# Side-chain swaps in a minibinder against a WG repeat-containing protein

The target is a WG repeat-containing protein from Kaistella daneshvariae, or possibly one domain of it.

Target sequence: MRLMDLNQNSLIPFQYEAITGFNGQYITARLNGKYGAINYQQETVIDFSWAHLEIVEENFAAGKTVDVFFDKNKLAETDVYYSEYYKHFTEEFQKIVFGVIDINQKVIYPFVSDSVIREFNPATGRAKISLNYWEHEETDVDDLCFVADSEGKKIPFVATVEGEETIHSFHKKCHELIWGEGTWPY

Starting binder sequence: GRKLTPKQQEWKAKLDVIFDKMMKANKLVKEGKFSNKLKLELEELRKEIRALKREVGKEDKELMDLLNLVEEVVKFLYTRVEVAVRGMKNQ

All structures and changes in binding described here are computed, and none has been checked by experiment.

(1) The starting binder, the first template, receives isoleucine in place of Leu66 and glutamine in place of Arg80. Leu66 lies against target Tyr85, Tyr86 and Phe89, and Arg80 against target Thr65 and Ile96, both from helix 3. Predicted affinity increases, and this variant becomes the template. Ile66 meets target Tyr82, Tyr85 and Tyr86, while Gln80 hydrogen-bonds to the backbone of target Gln94 and rests on Lys95 and Ile96. A neutral amide may suit this lysine-bearing strand better than a positive charge, although the two swaps are not separated.

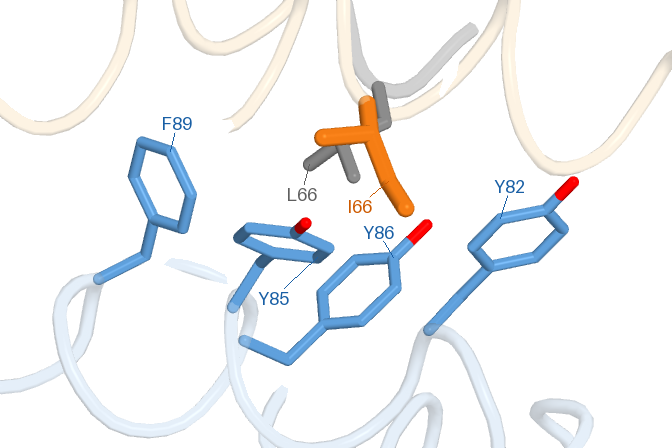
Isoleucine (orange) in place of binder Leu66 (gray), with target Tyr82, Tyr85, Tyr86 and Phe89 in blue. Here and below, any dashes link polar atoms that lie close in one sampled model; a bond that most other predictions lack is treated as absent in the text.

(2) This variant has glutamate in place of Arg2, glutamine in place of Leu4 and lysine in place of Gln80. In the binder's opening loop, Arg2 forms a salt bridge with target Asp79, and Leu4 touches target Tyr81 and Tyr82; Gln80 bonds to the target's Gln94 backbone. The combination is computed to be strongly unfavorable. Glu2 loses the salt bridge, Gln4 keeps only Tyr81, and Lys80 merely grazes the strand. Binder Val83 also loses its backbone hydrogen bond to target Tyr35. Polar losses at both ends of the interface probably add up.

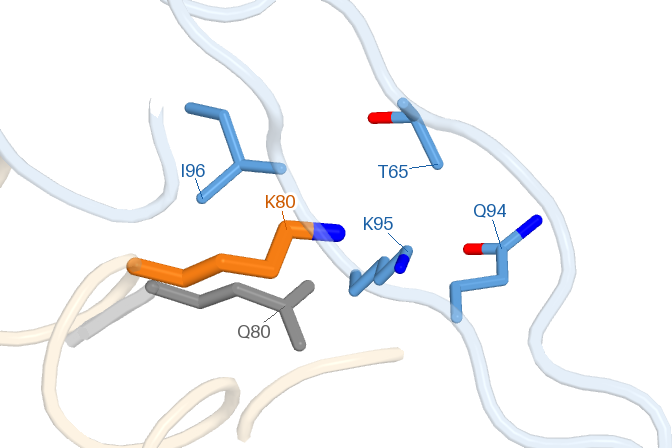
Lysine in place of binder Gln80, with target Thr65, Gln94, Lys95 and Ile96.

(3) Valine stands in place of Leu15 in helix 1, and methionine in place of Leu63 in helix 3. The leucines contact target Tyr85 and Tyr82, respectively. Predicted affinity is essentially unchanged, and the template stays. Each new residue keeps its tyrosine partner, suggesting some latitude in aliphatic shape. Elsewhere, binder Glu62 reaches target Thr78, and binder Lys12 loses its hydrogen bond to target Tyr85.

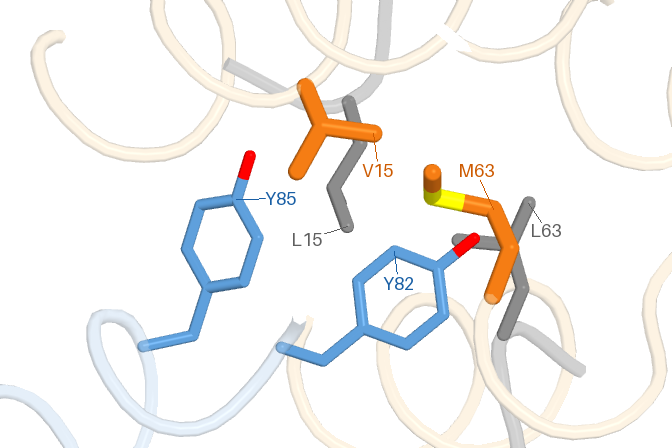
Valine and methionine in place of binder Leu15 and Leu63, with target Tyr82 and Tyr85.

(4) The swaps are arginine in place of Phe19 and lysine in place of Gln80. From helix 1, Phe19 sits among target Tyr85, His88 and Phe89, while Gln80 lies along target Gln94 to Ile96. The variant comes out behind in the prediction. Arg19 retains only Tyr85, Lys80 trades the backbone bond for one to target Thr65, and binder Lys12 loses its salt bridge to target Glu84. Either a charge beside the aromatic rings or the loss of the glutamine could be responsible.

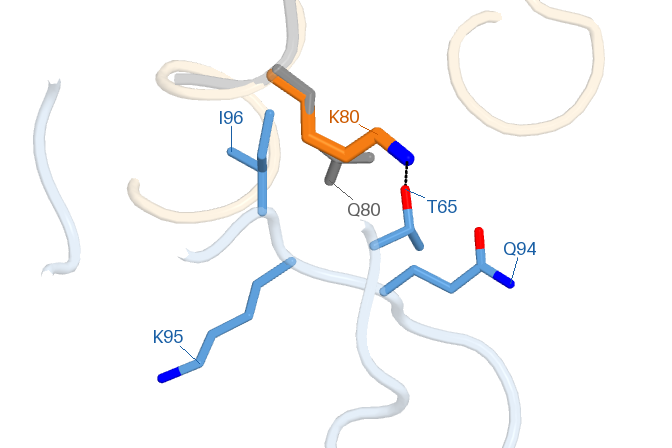
Lysine in place of binder Gln80, shown beside target Thr65, Gln94, Lys95 and Ile96.

(5) The binder takes methionine in place of Asp16 and lysine in place of Glu43. Asp16, in helix 1, hydrogen-bonds to target Tyr85 but lies near the like-charged target Glu84; Glu43, in helix 2, touches target Tyr133. The prediction hardly moves, and neither swap is kept. Met16 only brushes Tyr85, and Lys43 has no lasting partner. Other contacts with Tyr85 also fade, perhaps offset by reduced repulsion and by new hydrogen bonds from binder Gln8 and Asp60 to target Tyr81.

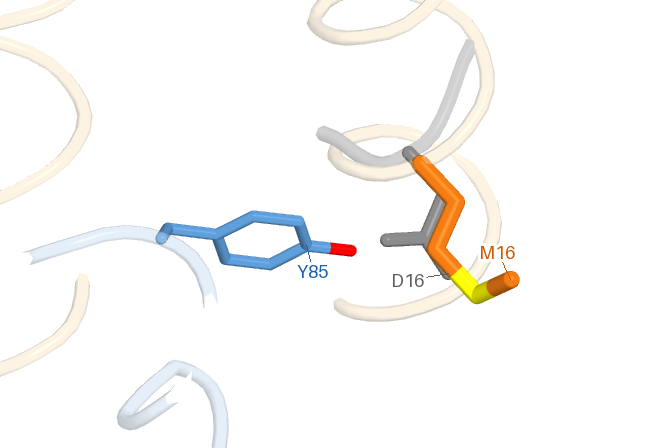
Methionine in place of binder Asp16, with target Tyr85.

(6) This variant combines valine in place of Phe19, leucine in place of Ile66 and asparagine in place of Lys75. Phe19 and Ile66 share the aromatic patch around target Tyr85, and Lys75, in helix 3, leans on target Trp134. The set is computed to be about neutral and is not adopted. Val19 reaches only target His88, Leu66 adds target Phe89, and Asn75 makes little contact, while binder Arg50 gains a salt bridge to target Glu135. Leucine may cover the ring that valine leaves behind.

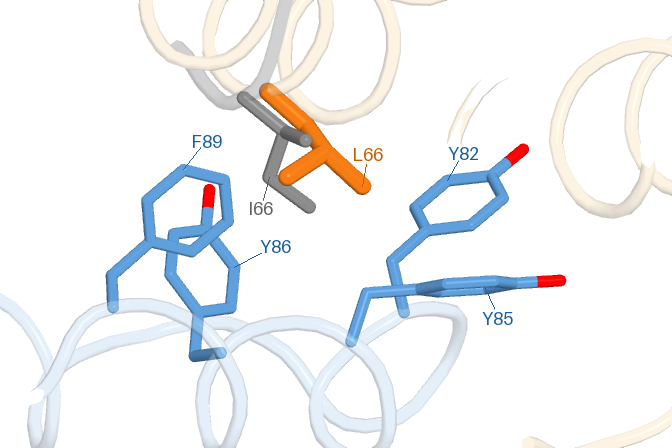
Leucine in place of binder Ile66, with target Tyr82, Tyr85, Tyr86 and Phe89.

(7) Alanine is put in place of Glu43, phenylalanine in place of Leu63 and alanine in place of Phe76. Glu43 touches target Tyr133, Leu63 touches target Tyr82, and Phe76, in helix 3, spans target Val68 and Lys95. Predicted affinity decreases. Phe63 keeps Tyr82, but Ala43 has no steady contact and Ala76 no longer reaches Val68. Removing the large ring at 76 is a plausible cause, though an aromatic residue at 63 may also fit poorly.

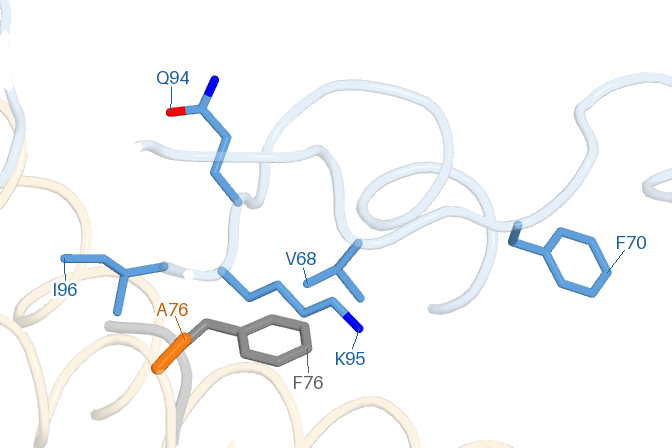
Alanine in place of binder Phe76, with target Val68, Phe70, Gln94, Lys95 and Ile96.

(8) The variant carries leucine in place of Phe19 and leucine in place of Glu72. Phe19 contacts target Tyr85, His88 and Phe89, whereas Glu72, in helix 3, only skims target Phe70. It comes out level in the prediction, so the template stands. Leu19 keeps Tyr85 and His88, and Leu72 remains as peripheral as the glutamate. An aromatic ring at 19 thus appears dispensable.

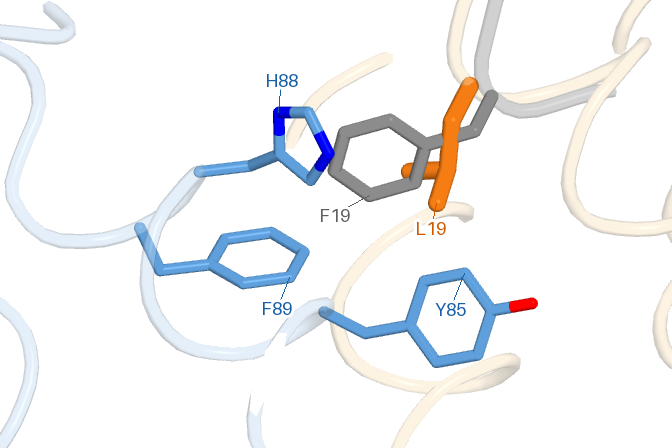
Leucine in place of binder Phe19, with target Tyr85, His88 and Phe89.

(9) Here the binder has methionine in place of Leu4, arginine in place of Gln80 and proline in place of Arg86. Leu4 meets target Tyr81 and Tyr82, Gln80 bonds to the target's Gln94 backbone, and Arg86, in the closing loop, lies near target Arg118. Together the swaps are expected to hurt. Met4 keeps both tyrosines, but Arg80 loses the hydrogen bond and approaches the positive target Lys34. Pro86 finds no stable partner, and binder Ala84 loses its backbone bond to target Tyr35. Positive charge at 80 is again suspect, although proline may also constrain the loop.

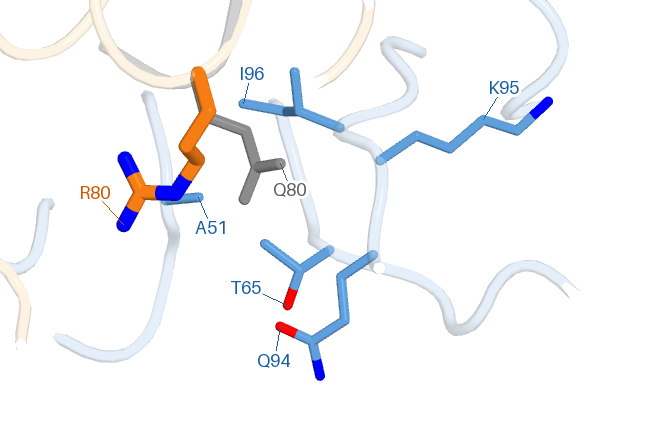
Arginine in place of binder Gln80, with target Ala51, Thr65, Gln94, Lys95 and Ile96.

(10) Helix 2 receives methionine in place of Arg46 and glutamine in place of Arg50. Arg46 lies against target Tyr133 and Trp134, hydrogen-bonds to their backbone and pairs with target Glu137, which Arg50 just reaches. Predicted affinity stays about the same, and the template is retained. Neither new residue holds a steady contact, and binder Val74 leaves Trp134. These arginine interactions may be worth little overall, perhaps because water competes for the same groups.

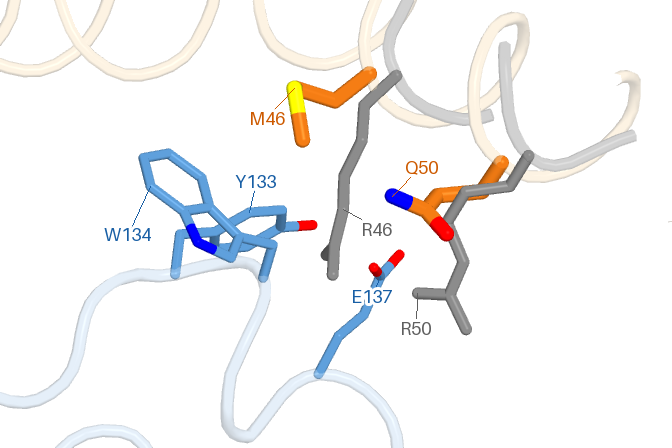
Methionine and glutamine in place of binder Arg46 and Arg50, with target Tyr133, Trp134 and Glu137.

(11) Methionine in place of Leu4 is paired with glutamate in place of Met23. Leu4 rests on target Tyr81 and Tyr82, and Met23, in helix 1, on target Phe93. The pair is expected neither to help nor to hurt and is not carried forward. Met4 preserves both contacts, while Glu23 exchanges Phe93 for a hydrogen bond to target His88, possibly an even trade. This makes Met4 a less likely cause of the decline in variant 9.

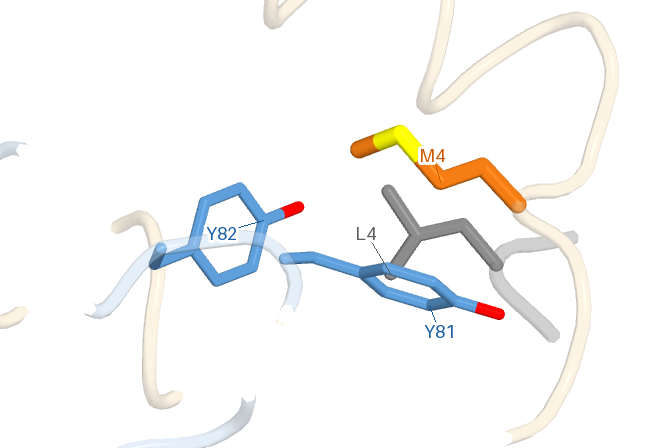
Methionine in place of binder Leu4, with target Tyr81 and Tyr82.

(12) The swaps are leucine in place of Phe19, tyrosine in place of Asn26 and tyrosine in place of Leu63. Phe19 contacts target Tyr85, His88 and Phe89; Asn26, in helix 1, bonds to the target's Glu92 backbone and touches Phe93; Leu63 meets target Tyr82. The result is computed to be unfavorable. Leu19 gives up Phe89, as in variant 8, and Tyr26 keeps the asparagine's contacts. Tyr63 sits only loosely against the target, and binder Leu4, Lys12 and Asp60 lose packing with its tyrosines. A bulky ring at 63 may disturb this patch, consistent with variant 7.

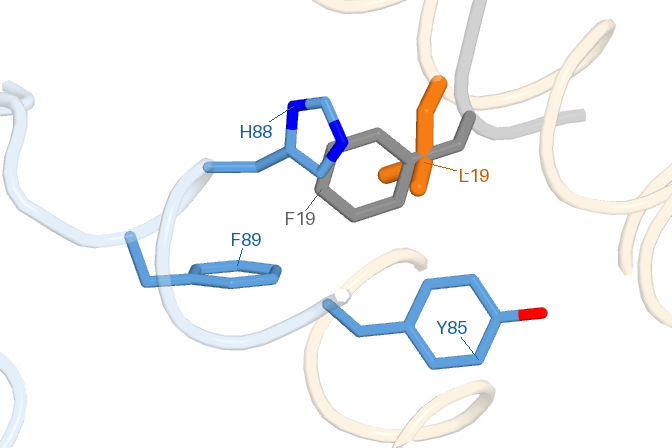
Leucine in place of binder Phe19, shown beside target Tyr85, His88 and Phe89.

(13) This variant has isoleucine in place of Glu43 and methionine in place of Tyr78. Both original residues touch target Tyr133, and Tyr78, in helix 3, also meets target Trp134. No clear change in affinity is predicted, and the template stays. Ile43 holds Tyr133 and Met78 holds Trp134, which may suffice even though binder Arg46 loses a hydrogen bond, and Val74 its packing, at that tryptophan.

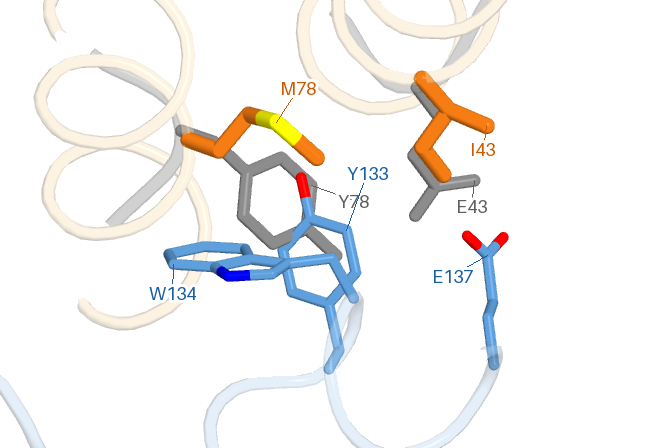
Methionine and isoleucine in place of binder Tyr78 and Glu43, with target Tyr133, Trp134 and Glu137.

(14) Histidine is set in place of Arg46, and lysine in place of Glu71. Arg46 engages target Tyr133, Trp134 and Glu137, while Glu71, in helix 3, scarcely reaches Trp134. The prediction puts the variant level with the template, which is kept. His46 retains only Trp134, and Lys71 lies along that ring and forms a salt bridge with target Glu138. One ion pair may replace another, or neither may matter much.

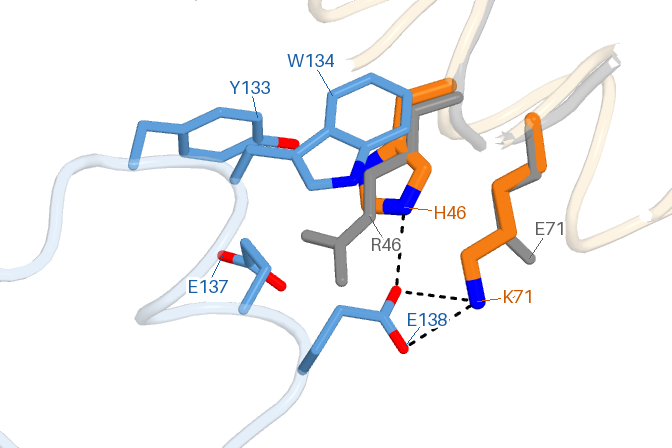
Histidine and lysine in place of binder Arg46 and Glu71, with target Tyr133, Trp134, Glu137 and Glu138.

(15) The binder takes isoleucine in place of Phe19, glycine in place of Arg46 and isoleucine in place of Arg86. Phe19 contacts target Tyr85, His88 and Phe89, Arg46 engages target Tyr133, Trp134 and Glu137, and Arg86 sits near target Arg118. The variant comes out ahead in the prediction and becomes the template. Ile19 keeps Tyr85 and His88, and Gly46 makes little contact, though binder Arg50 now settles against Trp134. Ile86 meets target Thr20 and hydrogen-bonds through its backbone to target Arg30. Since earlier aliphatic swaps at 19 and swaps at 46 bring no predicted gain, replacing repulsion with packing at 86 is the likeliest explanation, but no variant isolates it.

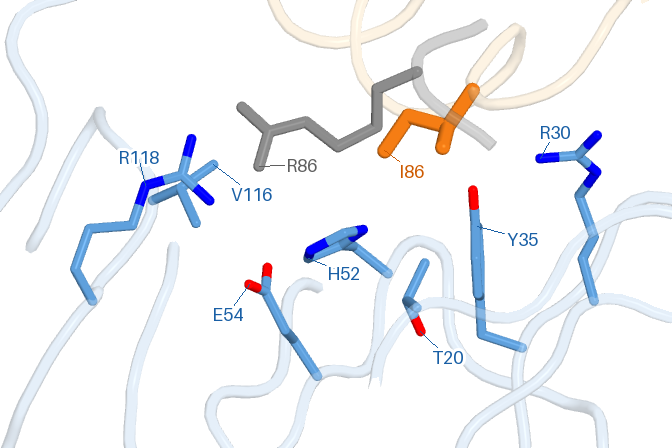
Isoleucine in place of binder Arg86, with target residues including Thr20, Arg30 and Arg118.

(16) The variant has glutamine in place of Asp16, alanine in place of Val70 and glutamate in place of Lys75. Asp16 hydrogen-bonds to target Tyr85 near Glu84, while in helix 3 Val70 touches target Phe89 and Lys75 touches target Trp134. Predicted affinity is little altered, and the template stands. Gln16 and Ala70 only graze their partners, Glu75 stays on Trp134, and binder Ile19 shifts from Tyr85 to Phe89. That shift and reduced repulsion at 16 may balance the losses.

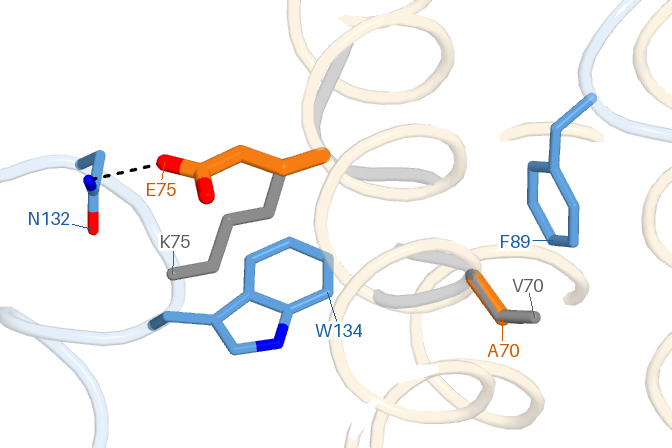
Glutamate and alanine in place of binder Lys75 and Val70, with target Phe89, Asn132 and Trp134.

The best design overall is variant 15, which carries Ile66 and Gln80 from variant 1 together with Ile19, Gly46 and Ile86. It comes out far ahead of the starting binder in the prediction, and its interface is modelled with confidence.

Final binder sequence: GRKLTPKQQEWKAKLDVIIDKMMKANKLVKEGKFSNKLKLELEELGKEIRALKREVGKEDKELMDILNLVEEVVKFLYTQVEVAVIGMKNQ

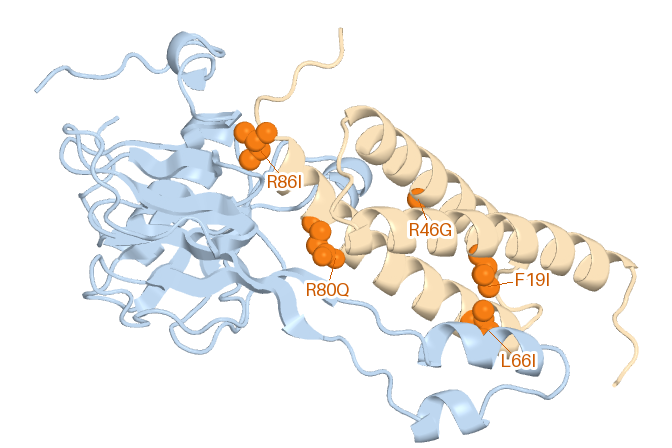
The whole final complex, with the target in pale blue, the binder in pale orange and side chains that differ from the start as orange spheres.

The predictions favor a binder that covers the target's aromatic surface (Phe70, Tyr81, Tyr82, Tyr85, His88, Phe89 and Phe93) with mostly aliphatic side chains at positions 4, 15, 19, 63, 66, 69 and 73, edged by hydrogen bonds from binder Lys12 and Asp60. Further along the binder, they favor a large hydrophobic residue at 76 against target Val68, a neutral amide at 80 for the target's Gln94 backbone, and an aliphatic residue at 86 beside target Thr20. The backbone of binder residues 83, 84 and 86 anchors this end to target Tyr35 and Arg30. Binder positions 43, 46, 50, 71, 75 and 78, facing target Tyr133 and Trp134, appear permissive.

The predictions disfavor variants with positive charge at 80 or 19, an aromatic ring at 63, alanine at 76, proline at 86, or glutamate at 2 together with glutamine at 4. Because every variant combines swaps, each of these preferences remains an inference.